Researcher: The target is an Smr domain-containing protein from Acidithiobacillus.

Target sequence: MESGDEWLYLRSGLSPALLRDLRRGRFRIQERLDLHGCTVEDARTELATFLREARQWRWTCICVIHGKGLGSPGRVPVLKRLVGGWLMRHQEVLAFAQARPEEGGSGALRVLLGWPRRR

Starting binder: MNNLGYLYMPGFIIIISEQEDKLTKDQKEFVKESRKINKKQEIIDDLFDKADEIKDKKLKKKLKKKIKKLDKKLNKKFDKLFLDFLEKQEQ

Backbone model:
Amino acid sequence: MESGDEWLYLRSGLSPALLRDLRRGRFRIQERLDLHGCTVEDARTELATFLREARQWRWTCICVIHGKGLGSPGRVPVLKRLVGGWLMRHQEVLAFAQARPEEGGSGALRVLLGWPRRR
Amino acid sequence: MNNLGYLYMPGFIIIISEQEDKLTKDQKEFVKESRKINKKQEIIDDLFDKADEIKDKKLKKKLKKKIKKLDKKLNKKFDKLFLDFLEKQEQ
């Protein structure tokens, strides 16, 4: 099936234009997290740490590389599935979409983060 | 419903809507359980933030270890919930 294996998420109540802008690369990636080759437990720990750093530094757009599952035909990439599920659990995650080809394509996600305003 | 919205999966589309009356039984259960987990995650995140404010390095480390145990339990619960939900949608 050539439907494209693209993960897309938009938090309820946000404009579809936000997701479209994210997909088109209108937000600059401020930091990248590379999880390819990690076990599920290591990837979960690394992502949680990275999001705490993102909160500390108030990053608004990040790239999470989960890998394409190269060399494993017929096996569903568990990490690709779980990273999306993990990201949806975080309130700071406003949207995510597949990264652009030069950023990792189907092996990576662009993630838009939102933080409360500082006074 | 702050953390749920439209979700697209490889090979099919899953829509999680604010209009809960239009969701299937399996989707309603997933939304309900996901909300419980999300509320607990907010508490855990706040606990990590409070622990980071502690200046006593020994106490900070001890508290973060306890929070990490709670976090791991919640993560396992979500992983099972999410993977089970995805399998039901693929059938």

Modeller: All structures and outcomes here are predictions, untested by experiment.

Researcher: In helix 2, binder Asn75 touches target Arg44 and hydrogen-bonds to Arg89, while binder Leu83 rests against target Leu82. What does N75L/L83Y do?

Modeller: It ranks worse than the starting design, with no reliable placement on the target. Leucine's side chain cannot hydrogen-bond, and tyrosine may be too bulky.

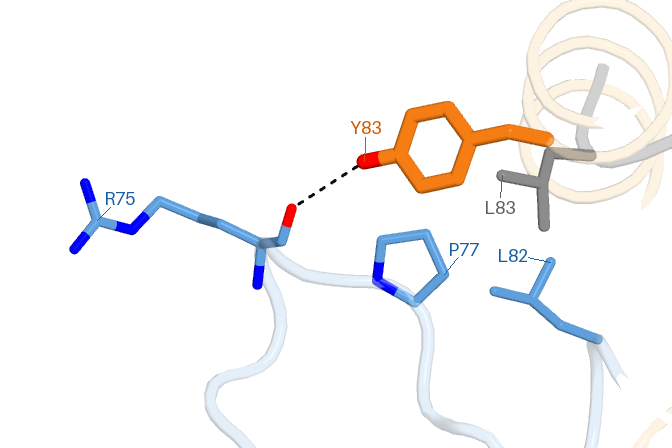
L83Y near target Pro77 and Leu82, with the old side chain gray, the new orange and the target blue. These views use one predicted model apiece and draw its polar contacts as dashes; a bond that most other predictions lack is treated as absent in the text.

Researcher: And L7V/D79P? Binder loop residue Leu7 contacts target Trp7 and Met88. Binder Asp79 bonds with target Arg44 and Trp86 and touches Leu82.

Modeller: This is computed to be unfavorable, and the binding mode is uncertain. Proline removes a salt bridge and may distort helix 2, while valine has less reach.

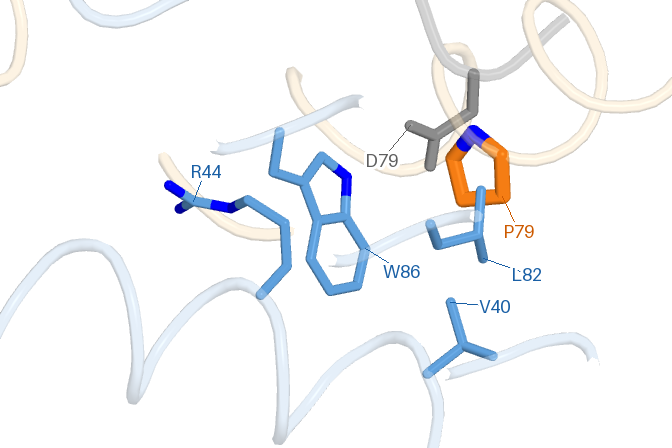
D79P with target Arg44, Leu82 and Trp86.

Researcher: P10H/N75E changes the binder's loop proline beside target Asp5, along with Asn75, the partner of target Arg89.

Modeller: The candidate ranks worse and has no dependable pose. Glutamate might seem suited to nearby arginines, so the cause is unclear.

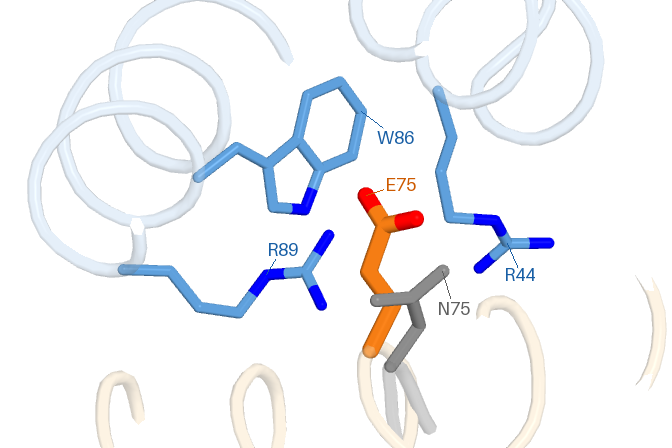
N75E with target Arg44, Trp86 and Arg89.

Researcher: What about G5K/F82L? Binder Gly5 grazes target Tyr9, Leu10 and Ser12. Binder Phe82 lies against target Trp7, Gly85 and Met88.

Modeller: The pair is predicted to diminish binding, leaving placement unresolved. Lysine might crowd the loop, or leucine fit its site poorly.

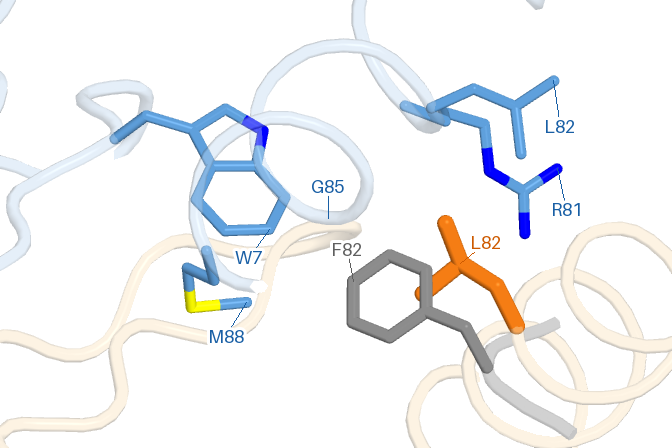
F82L with target Trp7, Gly85 and Met88.

Researcher: Binder Asp79 and Glu90 form salt bridges with target Arg44 and Arg81, respectively. How does D79Y/E90R fare?

Modeller: It ranks worse, without a trustworthy complex. Removing acids and adding a positive charge probably suits this arginine-rich face badly.

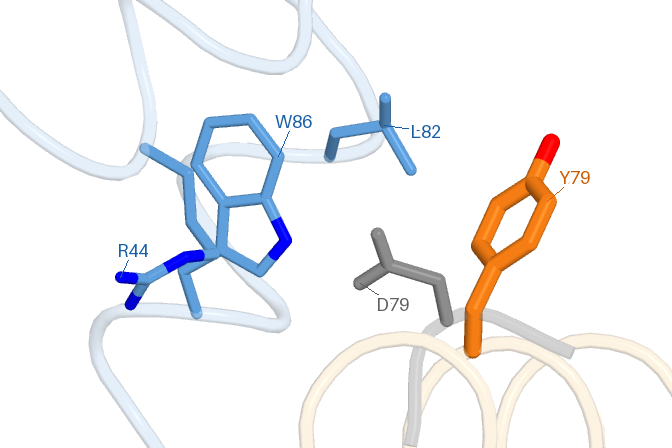
D79Y with target Arg44, Leu82 and Trp86.

Researcher: In helix 1, binder Gln41 hydrogen-bonds to target Arg89. In helix 2, binder Phe78 covers target Gly85, Trp86 and Arg89. And Q41M/F78K?

Modeller: That is computed to be unfavorable, with no clear docking. Methionine probably forfeits the hydrogen bond, and lysine trades a flat ring for a charge that arginine repels.

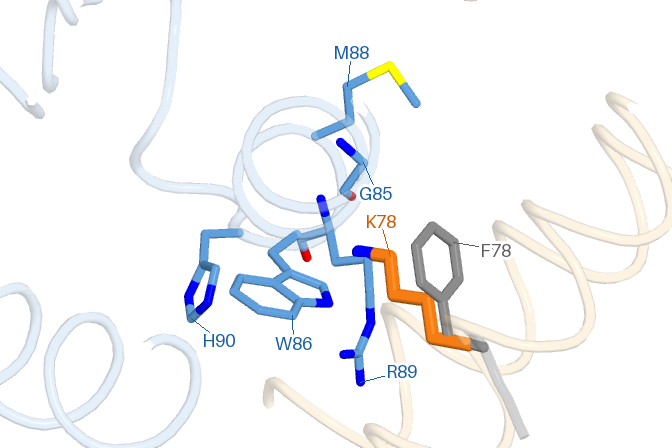
F78K overlaid near target Gly85, Trp86 and Arg89.

Researcher: Consider Y6E/S34V. Binder Tyr6 pairs its backbone with target Leu10, while Ser34, in helix 1, has no lasting target contact.

Modeller: It ranks far better and becomes the incumbent. Binder Glu6 has no stable contact and Val34 only brushes target Met88, but the binder repositions. Its Phe30 and Asn38 now engage target Met88, and its Ile37 meets target Arg89, although Phe78 loses target Trp86. The gain may come from this seating of helix 1, and neither edit can be credited alone.

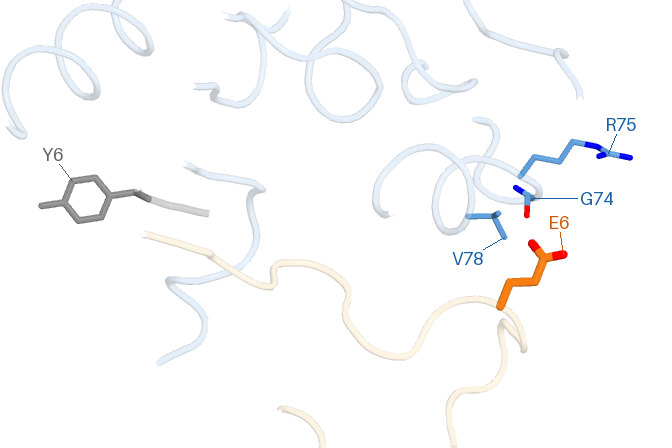
Y6E overlaid near target Gly74, Arg75 and Val78.

Researcher: Binder Asp52, in helix 1, forms a salt bridge with target Arg52, and binder Phe82 touches target Trp7 and Gly85. What comes of D52Q/F82Q?

Modeller: These edits are predicted to boost binding and are carried forward. Binder Gln52 disengages, while Gln82 touches target Leu82 and hydrogen-bonds to its backbone. The binder shifts: its Ile15 bonds to the backbone of target Leu10, and its Ser17 to those of Leu10 and Ser12. These additions may outweigh the losses, which include bonds to target Arg89 and Trp86.

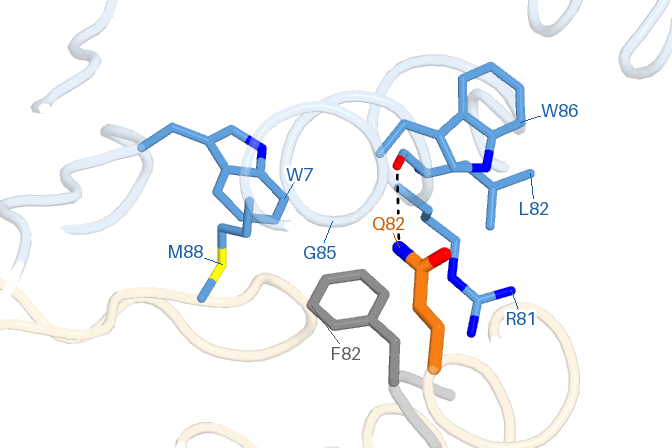
F82Q with target Trp7, Leu82 and Gly85.

Researcher: G11S/E18D alters binder loop residues Gly11, which makes no persistent contact, and Glu18, which touches target Pro16.

Modeller: It ranks about level, so the incumbent stays. Binder Ser11 remains free and Asp18 still reaches target Pro16, suggesting a shorter acid is tolerated. Binder Ser17 loses bonds to the target backbone without evident cost.

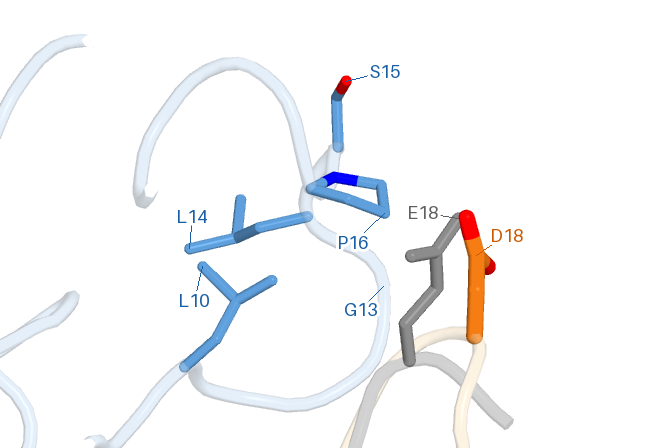
E18D near target Ser15 and Pro16.

Researcher: And F12L/Q82F? Binder loop residue Phe12 leans on target Trp7, and binder Gln82 bonds to the backbone of target Leu82.

Modeller: This one ranks worse. Binder Leu12 touches target Glu6, Trp7 and Leu8, and Phe82 meets target Gly85, but Ser17 again loses backbone bonds. That loss was tolerated before, so the missing glutamine bond or the missing ring at position 12 seems more likely responsible.

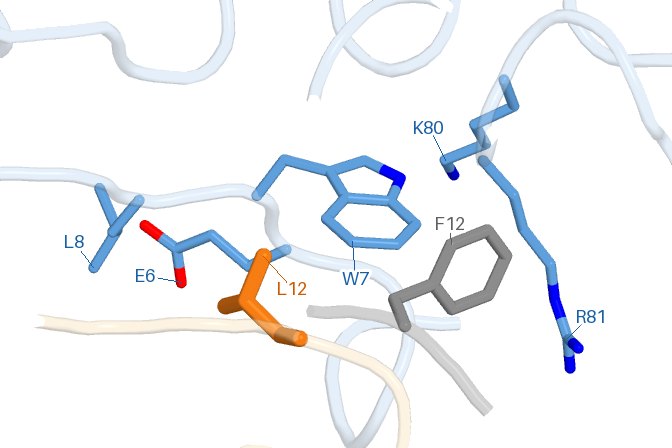
F12L with target Glu6, Trp7 and Leu8.

Researcher: What of E18D/L86K? Binder Glu18 contacts target Pro16, and Leu86, in helix 2, skims target Arg81 and Leu82.

Modeller: Predicted binding diminishes sharply, and no credible pose emerges. Since E18D was tolerated alongside G11S, suspicion falls on the lysine, which target Arg81 could repel.

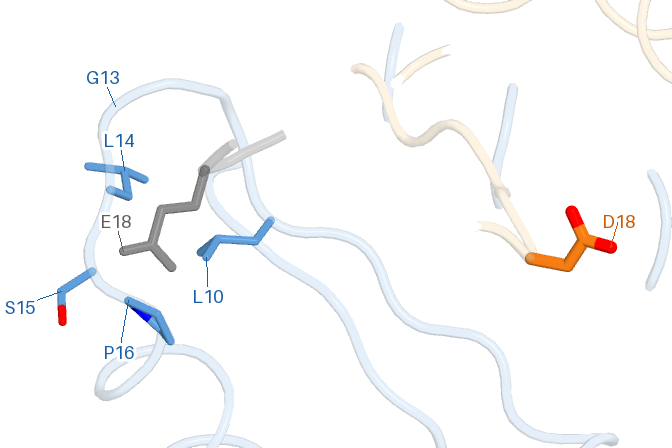
E18D overlaid near target Ser15 and Pro16.

Researcher: Binder Asn38, in helix 1, bonds to the backbone of target Met88 and Arg89 and touches Gln91. Binder Phe78 covers target Gly85, Trp86 and Arg89. How about N38E/F78E?

Modeller: It is computed to be strongly unfavorable. In an altered pose, binder Glu38 forms a salt bridge with target Arg11, and Glu78 with target Arg44 and Arg89. However, Asn38's bonds disappear, as do backbone bonds from binder Ile15 and Ser17. Charge pairing apparently cannot replace the amide's hydrogen donation and the ring's packing together.

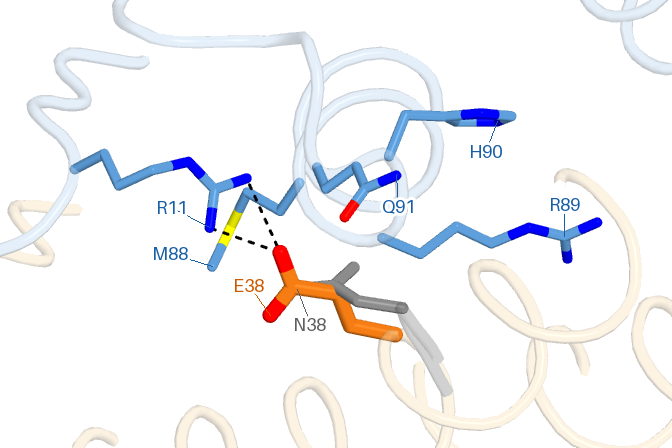
N38E with target Arg11, Arg89 and Gln91.

Researcher: Take S17I/F48Y. Binder strand residue Ser17 bonds to the target backbone from Leu10 to Ser12. Phe48, in binder helix 1, lies against target Arg52.

Modeller: This ranks better and takes over as incumbent. Binder Ile17 nestles against target Leu10 and Leu19, while Tyr48 keeps the contact with target Arg52. The strand pairing slides, with binder Ile16 bonding to target Leu8 and Ile15 releasing target Leu10. Binder Asp71 regains a salt bridge to target Arg89 as Asp45 loses one to target Arg52. Isoleucine favors strands and covers nonpolar surface, a plausible explanation, though tyrosine may contribute.

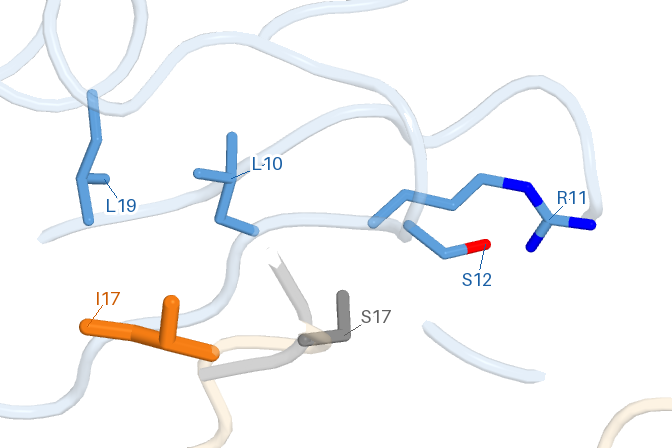
S17I with target Leu10 and Leu19.

Researcher: Binder Gly11 now lightly contacts target Asp5 and Lys80, and binder Leu86 rests on target Arg81. What follows from G11R/L86S?

Modeller: The candidate ranks much worse. Binder Arg11 touches target Gly4, Ser86 loses contact, and Phe12 leaves target Lys80 as the binder moves. Serine may be too small to cover target Arg81, or arginine may unsettle the loop.

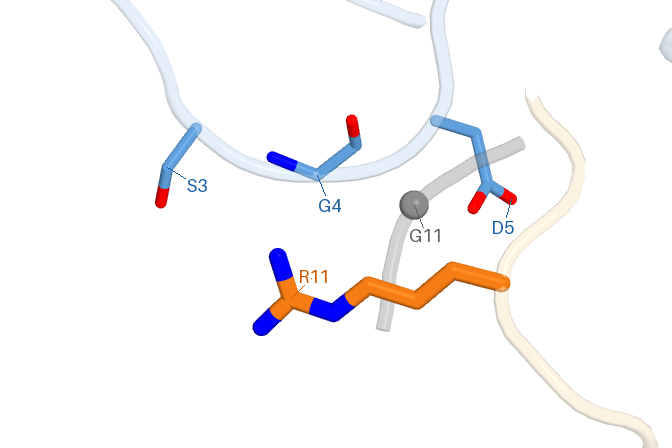
G11R overlaid near target Ser3, Gly4 and Asp5.

Researcher: And F12I/I13G? Binder Phe12 sits among target Trp7, Val76, Lys80 and Arg81, with a backbone bond to Asp5. Binder Ile13 touches target Gly4.

Modeller: These are predicted to diminish binding greatly. Neither new residue holds a contact, and the rearranged binder loses Ile16's pairing with target Leu8. Losing the ring and adding flexible glycine probably loosens the strand's approach.

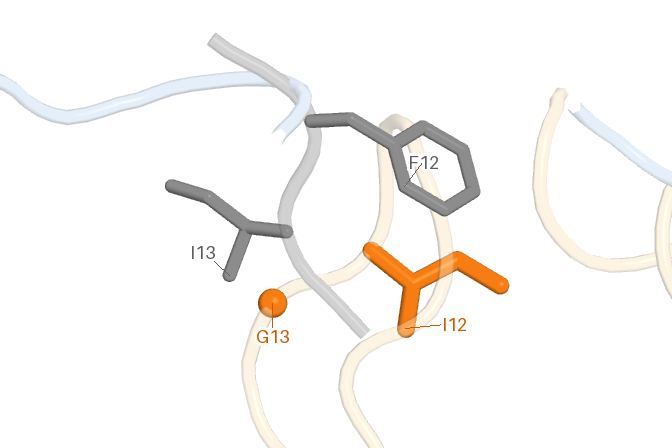
F12I/I13G shown in an overlay.

Researcher: Binder Ile14 pairs its backbone with target Glu6 and Leu8, and Ile37, in helix 1, contacts target Arg89. What does I14N/I37Y give?

Modeller: It is computed to be unfavorable. Binder Tyr37 keeps its contact. Binder Asn14 touches target Trp7 and still pairs with Leu8, but no longer Glu6, and binder Phe12 slips off target Trp7 and Lys80. Despite new polar contacts elsewhere, asparagine's weaker strand preference may fray this end.

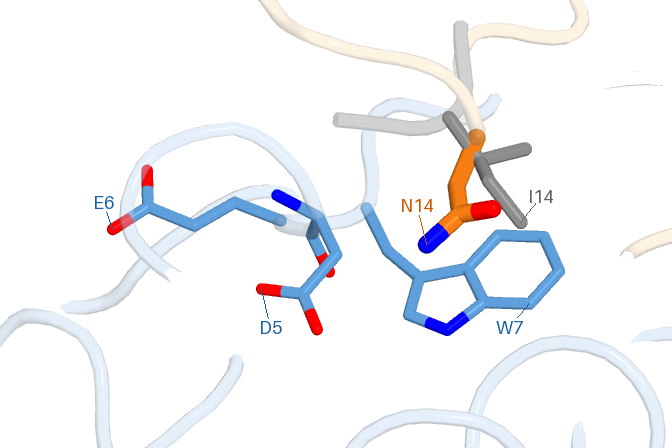
I14N with target Asp5, Glu6 and Trp7.

Researcher: Which design comes out best?

Modeller: The incumbent carrying Y6E/S17I/S34V/F48Y/D52Q/F82Q ranks far better than the start and has a confidently predicted interface.

Final binder: MNNLGELYMPGFIIIIIEQEDKLTKDQKEFVKEVRKINKKQEIIDDLYDKAQEIKDKKLKKKLKKKIKKLDKKLNKKFDKLQLDFLEKQEQ

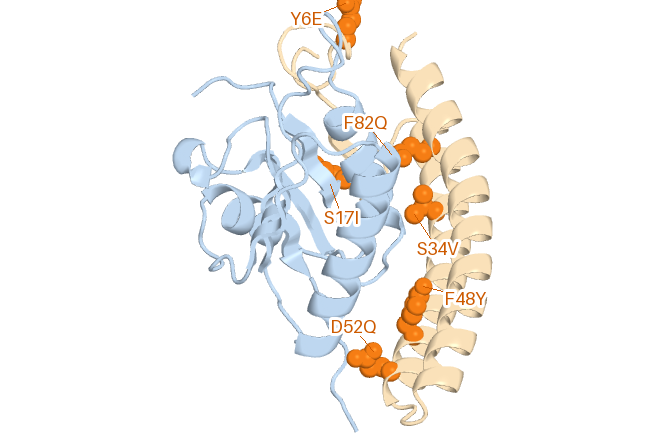
The final complex, with the target pale blue, the binder pale orange and changed side chains as orange spheres.

Researcher: What does this target want from a binder?

Modeller: The edits came in pairs, so individual preferences are inferred. The predictions favor an isoleucine-rich strand at binder positions 14 to 17, paired along target Glu6 to Leu10, with Ile17 covering target Leu10 and Leu19. Just before it, they favor an aromatic residue at binder position 12 against target Trp7.

Binder helix 1 supplies nonpolar Phe30 and Val34 for target Met88, an amide at 38 for the adjacent target backbone, and an aromatic residue at 48 for target Arg52. Binder helix 2 offers a ring at 78 and glutamine at 82 around target Gly85, with leucine at 86 against target Arg81. Binder amides at 41 and 75 bond to target Arg89, while binder acids at 46, 49, 71, 79 and 90 meet target arginines.

The predictions argue against positive charges facing those arginines, proline within helix 2, loosening the strand or the loop before it, and trading aromatic packing and backbone bonds for extra salt bridges.